An isoleucine on a strand of the target sits in the middle of the site we are looking at, with binder side chains gathered around it. The target is a YgjP-like metallopeptidase domain-containing protein from Actinomycetes, and our design is a 91-residue minibinder. Every structure and binding effect you will meet is computed, not measured.

Here is the target: MPALISKWEQKLDLKVPRWSIRRMKTKWGSCNRETRHIWINVELAKKHPDCLEYILVHEMTHYLERNHGERFTTLMDGFMPDWRSRRDQLNDAPLAEEDWEQRRA

And here is the starting binder: MSEEELFREAKRYLREYIRRARRRGLPSSRLYSLFRSLADDGEVTADAETGYLLFELLEAAGRFLRDRGASESLFRRLIYIMAEVAKEEMQ

A model of the two together, with the target as the first chain:
């Protein structure tokens, strides 16, 4: 899926200079708008690939719009018309908490 | 099946994916390092190509657990198993 990031960089005319895989308790993804760094939750590896693609586009759209208002949803509708279906698929399986809770460092 | 049996099967299953990643340009020494960082620290940063190959391996581990009805809580253990296999594949 370097094709996945490159695909959406081309479609959105945006660059993703860095991204990380991270275990996150409450989020599937995160974005720093200043550095354009995207974090992808490691738990997405357990979901259908359409969910990963949705999260990537969602976080890249935050480069253009910080808030989840009308402009954000209008952008998403244009970029990925079925984004609500993919979001709903992801929401049917909430994040598991337990296997990372016992880290010492 | 016992956890010992499950993990033996996991090693056999995931070794083929690790060998495929090596053939696609991701050396086993690099995979070892990346899997250890992810499992130990809960985070790893990579360029897009490396991150993609790494995520494919993670998806294979998740699928292995799901297909066998195993607990999802073992996912981190499978990341360590992939690190172990990557170390074994270093030649």
């Amino acid at each position: 899926m370097p094709a996945l990031i490159s695909k959406w960089e081309q479609k959105l005319d945006l660059k993703v200079p860095r991204w990380s895989i991270r275990r996150m308790k409450t989020k599937w993804g995160s974005c720093n708008r200043e550095t354009r760094h995207i974090w992808i939750n490691v738990e997405l590896a357990k979901k259908h690939p359409d969910c990963l693609e949705y999260i990537l586009v969602h976080e890249m759209t935050h480069y253009l719009e910080r808030n989840h208002g009308e402009r954000f949803t209008t952008l998403m509708d244009g970029f990925m018309p079925d984004w609500r279906s993919r979001r709903d698929q992801l929401n049917d399986a909430p994040l598991a908490e337990e296997d990372w809770e016992q880290r010492r460092a | 099946m016992s956890e010992e049996e499950l993990f033996r099967e996991a090693k056999r299953y995931l070794r083929e994916y690790i060998r495929r990643a090596r053939r696609r340009g991701l050396p086993s020494s690099r995979l070892y390092s990346l899997f250890r960082s992810l499992a130990d620290d809960g985070e790893v940063t990579a360029d897009a190509e490396t991150g993609y190959l790494l995520f494919e391996l993670l998806e294979a581990a998740g699928r292995f657990l799901r297909d066998r009805g195993a607990s999802e809580s073992l996912f981190r253990r499978l990341i360590y198993i992939m690190a172990e296999v990557a170390k074994e594949e270093m030649q």

That isoleucine is the target's I21. The binder lays a short strand alongside it, with G42, V44 and A46 making backbone hydrogen bonds to target R23, I21 and W19. Binder L38, L54, F55 and L58 surround its side chain, while the fourth helix reaches target K46 and W100. All mutations are in the binder, and we compare each mutant with the baseline, the best design so far.

## Mutant 1

With Y52E/L58A, the modelled complex seems just as tightly bound. Both positions lie in the third helix. Glutamate keeps the tyrosine's contact with target P2 but loses M1, and the small alanine lets go of target I21 and V42. The pose shifts, and new salt bridges to target R23 and K47 may offset the lost packing. We keep the baseline.

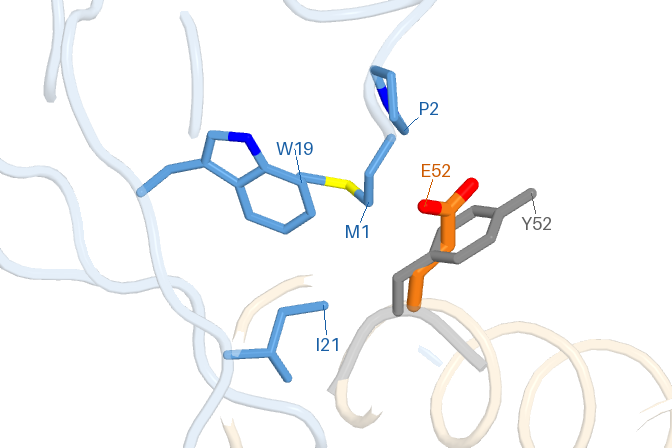
Y52E near target M1, P2, W19 and I21, with the old binder laid onto the new pose, the old side chain gray, the new one orange and the target blue. In every panel, a dashed line is a polar contact in that particular model; a bond that most other predictions lack is treated as absent in the text.

## Mutant 2

If D41N/F75H is made, binding is predicted to be comparable. Neither residue at 41, in the second helix, makes lasting contact with the target. In the fourth helix, the more polar histidine gives up target V42 but stays against K46, suggesting some tolerance here. The baseline stands.

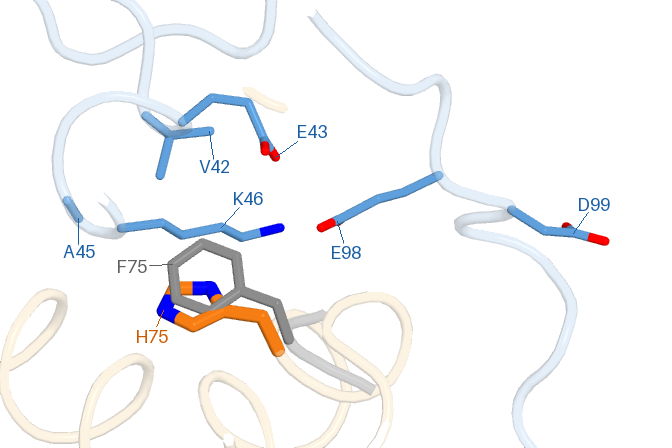
F75H beside target V42, E43, A45, K46, E98 and D99.

## Mutant 3

The way I see it, E43R/L54Q is a large predicted loss for binding. No reliable pose emerges, so we reason from the old contacts. The binder's strand residue E43 forms a salt bridge with target R22 and a hydrogen bond to W39, and arginine would set like charges together. Glutamine, in the third helix, puts a polar group where leucine covers target I21. Either could be responsible, and we drop both.

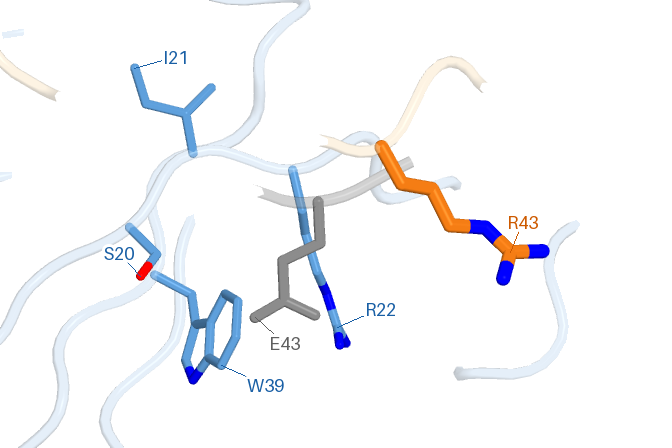
E43R with target S20, I21, R22 and W39.

## Mutant 4

Should D41E/G62A be made, recognition of the target is expected to improve greatly. Position 41 still has no stable partner. In the third helix, glycine only grazes target K46, whereas alanine rests against it, and alanine generally stabilizes a helix too. That may explain the gain, which comes despite binder Y52 leaving target M1 and P2, but we cannot separate the mutations. This becomes the baseline.

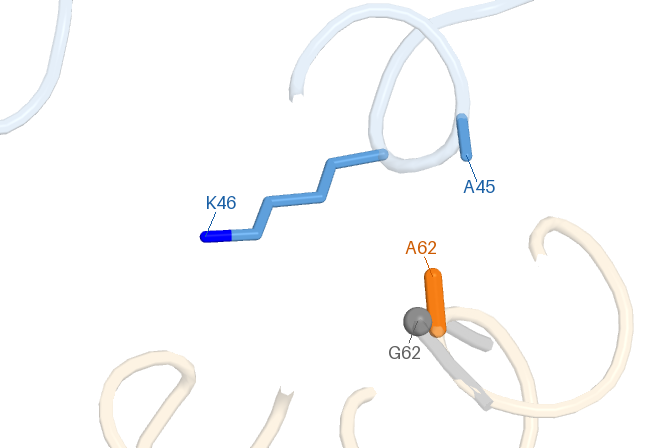
G62A next to target A45 and K46.

## Mutant 5

Here's what L58F/E59L does to this binder: it sharply lowers predicted affinity. In the third helix, phenylalanine trades target I21 for A45 while keeping V42, and leucine adds target L52 to the glutamate's contact with A45. Meanwhile, the binder's L38, A48 and A62 lose target V42, I5 and K46, respectively. Perhaps the ring is too bulky for the existing fit. We leave this pair behind.

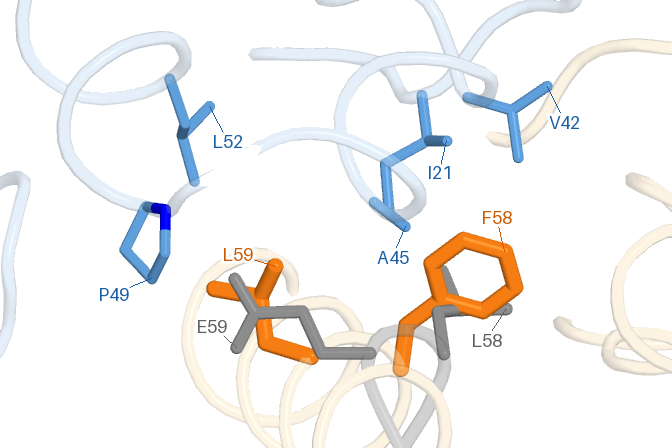
L58F/E59L among target I21, V42, A45, P49 and L52.

## Mutant 6

With G42D/E59S, the predicted complex seems about as tightly bound as before. In the loop, aspartate preserves the backbone hydrogen bond to target R23 and also leans against that residue. Serine swaps packing on target A45 for a hydrogen bond to its backbone. Contacts with target A3, V42 and W100 slip elsewhere, possibly cancelling any benefit. The baseline is unchanged.

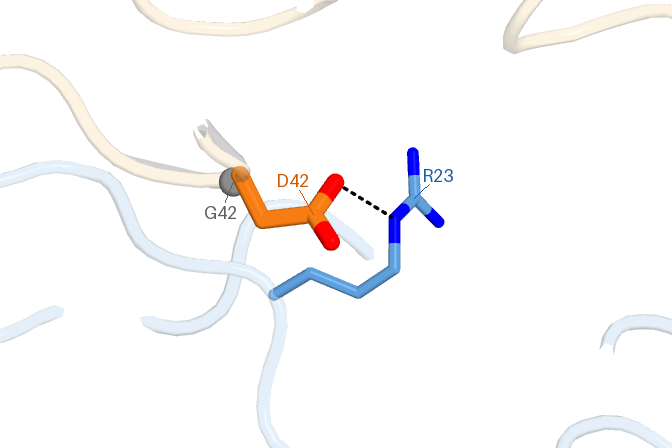
G42D beside target R23.

## Mutant 7

If G51A/E72D is made, binding is likely to be better, according to the prediction. Position 51, in the third helix, only brushes target W19 and I21 either way, though alanine may steady the helix. In the fourth helix, E72 hardly reaches target K46 in the baseline, while the shorter aspartate forms a salt bridge with it. Either could help, and we carry both forward.

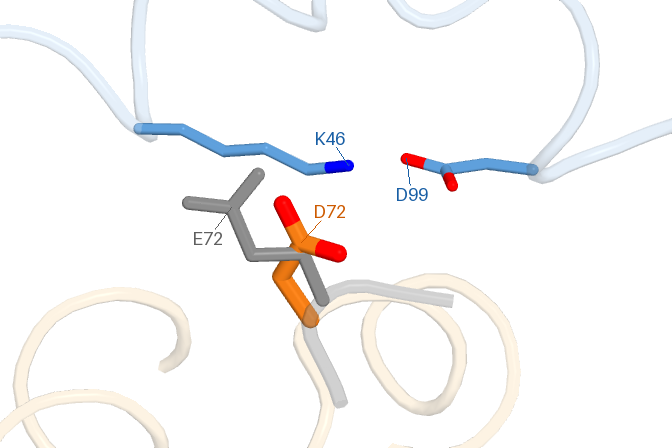
E72D with target K46 and D99.

## Mutant 8

As I read the prediction, D47E/Y52A is a gain for binding. Loop residue 47 stays at the fringe of target P17 and W19. The tyrosine lies against target L4 in the baseline, whereas alanine sits on M1 and P2, and binder A51 now meets target W19. A smaller side chain may let the third helix settle closer, although D47E could contribute. This is our new baseline.

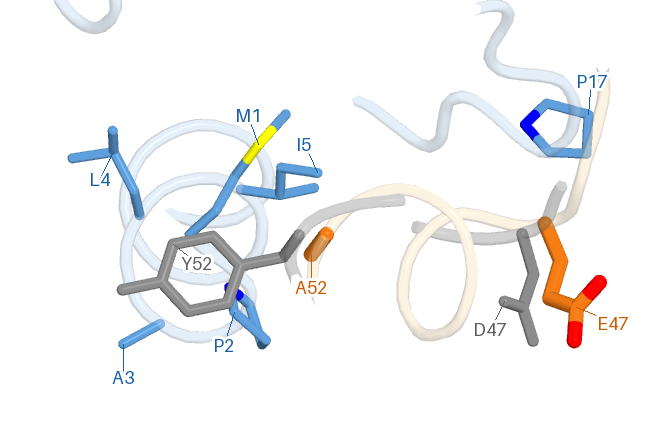
Y52A and D47E near target M1, P2, A3, L4, I5 and P17.

## Mutant 9

Should L58F/L65H be made, predicted recognition of the target deteriorates. This time phenylalanine retains both target I21 and V42, and position 65, further along the helix, has no regular partner before or after. Some contacts appear elsewhere, but binder F55 loses target I40, and binder E56 loses its hydrogen bond to the backbone of target M1. The ring may be displacing its neighbours. We keep the baseline.

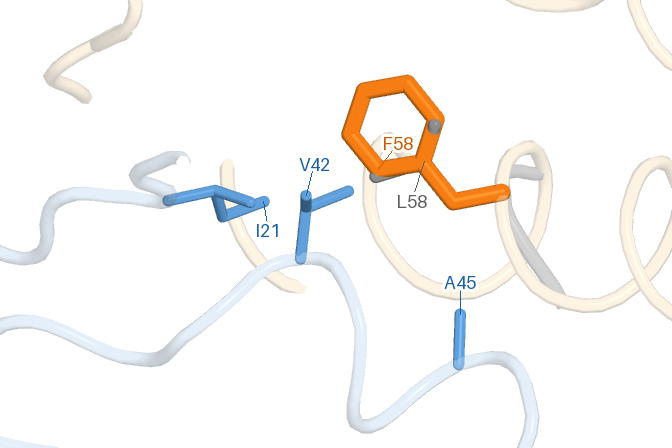
L58F against target I21, V42 and A45.

## Mutant 10

Here's what L58F/E59L does on the current baseline: it lowers predicted affinity. Both residues keep their partners, target I21 and V42 for position 58 and A45 for 59. However, binder A48 leaves target I5, and binder R76 approaches the like charge of target R23. Extra hydrophobic bulk seems to buy nothing here, and we discard it.

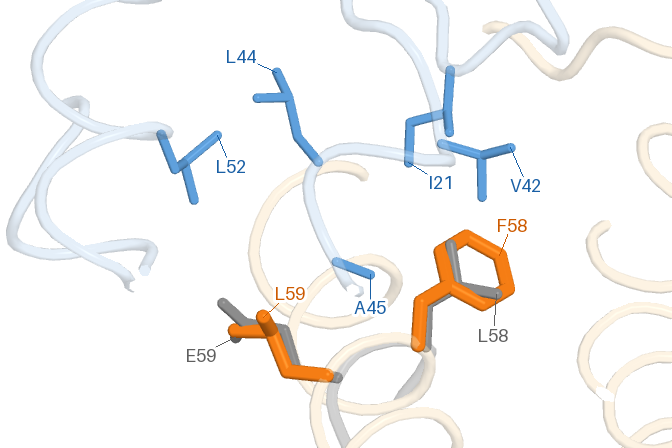
L58F/E59L with target I21, V42, L44, A45 and L52.

## Mutant 11

With A48P/L65H, the modelled complex seems more loosely bound. At the start of the third helix, proline holds target I5 but exchanges W19 for P17, while histidine just skims target K46. Binder L38 loses target V42, and the hydrogen bond to target M1 goes. Proline's rigid ring may reposition the helix, but histidine could share the blame. Neither is kept.

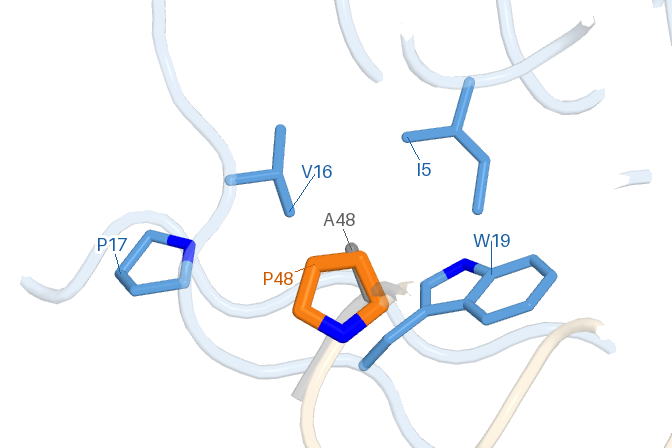
A48P near target I5, V16, P17 and W19.

## Mutant 12

If L38I/L65H is made, binding is expected to be poorer. In the second helix, leucine covers target I21 and V42, but isoleucine manages only a glancing touch on V42. Histidine remains out of contact. Branching nearer the backbone may fit this spot less well, though the pairing leaves that uncertain. The baseline stays.

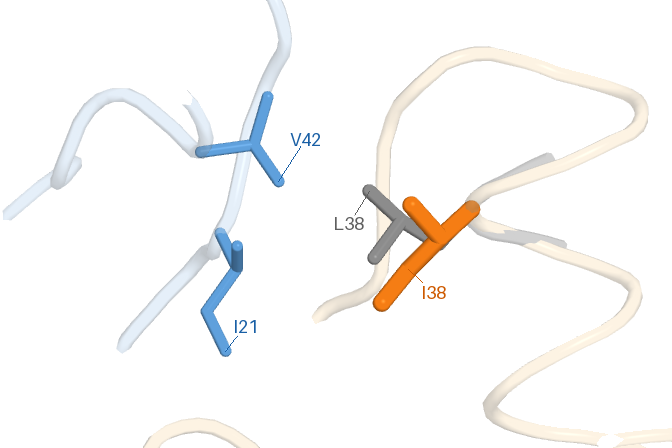
L38I beside target I21 and V42.

## Mutant 13

To my eye, L38I/L58F is a large predicted loss for binding. Here isoleucine keeps target I21 and V42 and adds R22, and phenylalanine keeps I21 and V42 as well. The hydrogen bond to target M1 disappears and binder R76 nears target R23, but these contacts hardly explain so large a drop. We keep both leucines.

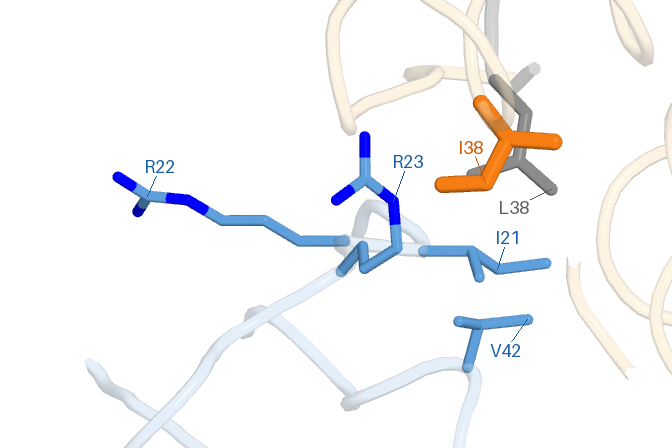
L38I with target I21, R22, R23 and V42.

## Mutant 14

Should S37V/L65H be made, recognition of the target is predicted to deteriorate. Neither position engages the target, before or after. Yet binder L38 and F75 both lose target V42, and G42 loses its backbone bond to target R23. I suspect an indirect effect, perhaps because valine is a poor fit for the second helix or histidine unsettles the third. We move on without them.

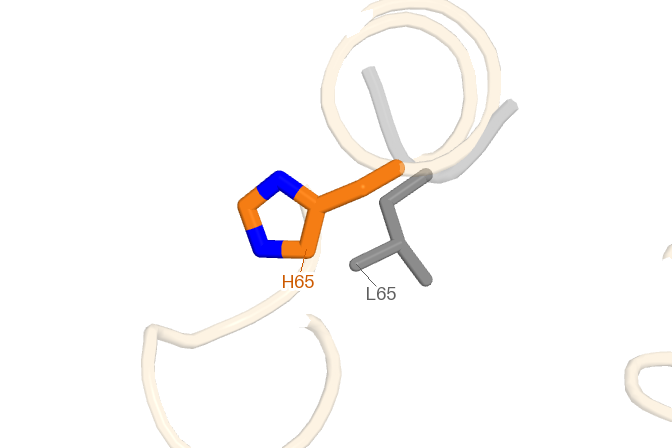
L65H, with no target residue close enough to be drawn.

## Mutant 15

Here's what E49P/L58F does: it lowers computed affinity. Early in the third helix, proline gives up the glutamate's contact with target P2. Phenylalanine still meets target I21 and V42, but binder L38 loses I21, F55 loses target I40, and E56 loses target M1. Crowding by the ring is again plausible, as is an effect of the proline. The baseline holds.

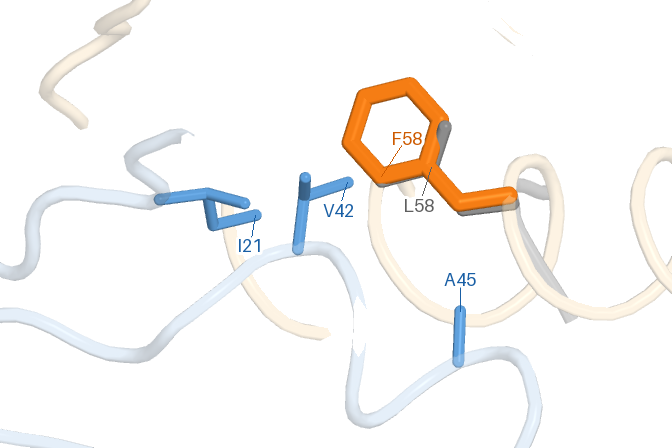
L58F near target I21, V42 and A45.

## Mutant 16

With A48I/S73A, the predicted complex seems more loosely bound. Isoleucine keeps target I5 but loses W19, and position 73, in the fourth helix, stays clear of the target. The contacts with target I40 and M1 made by binder F55 and E56 also vanish. As with proline, a residue larger than alanine at 48 may keep the helix from seating. We retain the baseline.

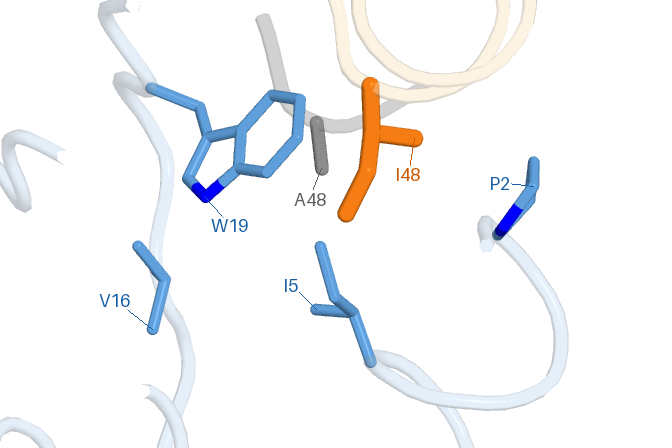
A48I among target P2, I5, V16 and W19.

## Mutant 17

If R24M/L38D is made, binding is predicted to be far poorer, and no trustworthy pose is found. R24, in the binder's first helix, scarcely meets target P2, whereas L38 lies on target I21 and V42. Burying a charged aspartate against those hydrophobic side chains seems the likelier problem, though it is not tested alone. We reject the pair.

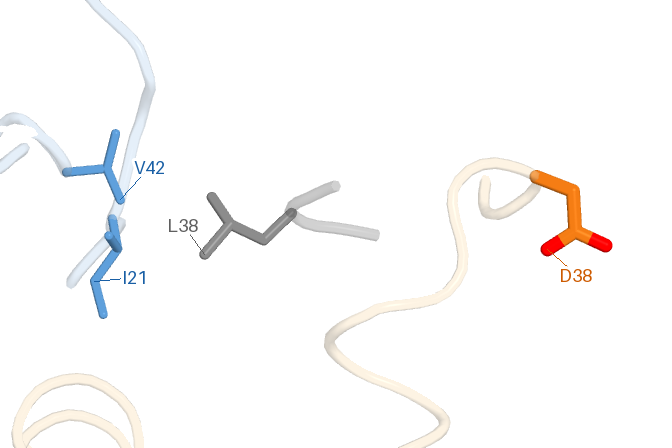
L38D by target I21 and V42, with the mutant laid onto the earlier design's pose.

## What this target wants

The best design is mutant 8, carrying D41E/D47E/G51A/Y52A/G62A/E72D. It is predicted to bind far better than the start, with a confidently modelled interface.

Its sequence is: MSEEELFREAKRYLREYIRRARRRGLPSSRLYSLFRSLADEGEVTAEAETAALLFELLEAAARFLRDRGASDSLFRRLIYIMAEVAKEEMQ

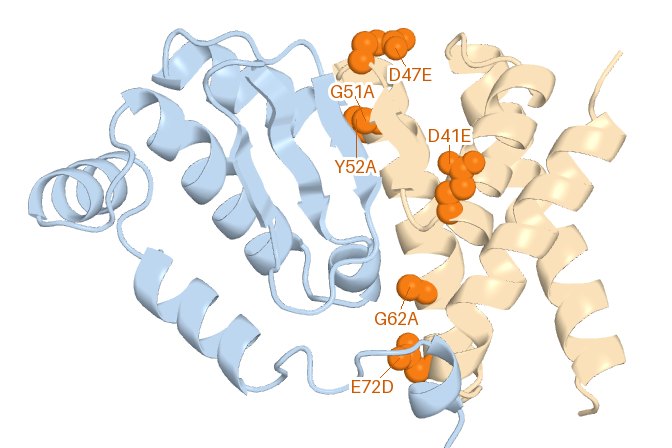
The whole final complex, target pale blue and binder pale orange, with side chains that differ from the start as orange spheres.

The predictions favor a binder strand paired with the target from W19 to R23, with glutamate at binder position 43 facing target R22. Around target I21, they favor leucines at 38, 54 and 58, with F55 reaching across to target I40, L44, A45 and L52. They also favor alanines at 48, 51, 52 and 62, where the third helix runs close to the target, and a hydrogen bond from E56 to target M1. Aspartate at 72 suits the neighbourhood of target K46, although the final model shows packing there rather than a salt bridge, with target E97's like charge nearby. F75 and R76 complete that edge against target V42, K46 and W100.

Because mutations come in pairs, the warnings are inferences. Every mutant with phenylalanine at 58, histidine at 65, or a replacement at 38 or 48 is predicted to bind less well. The predictions argue most strongly against added bulk at 58, a reversed charge opposite target R22, and polar or charged side chains at 38 and 54, where the binder covers target I21.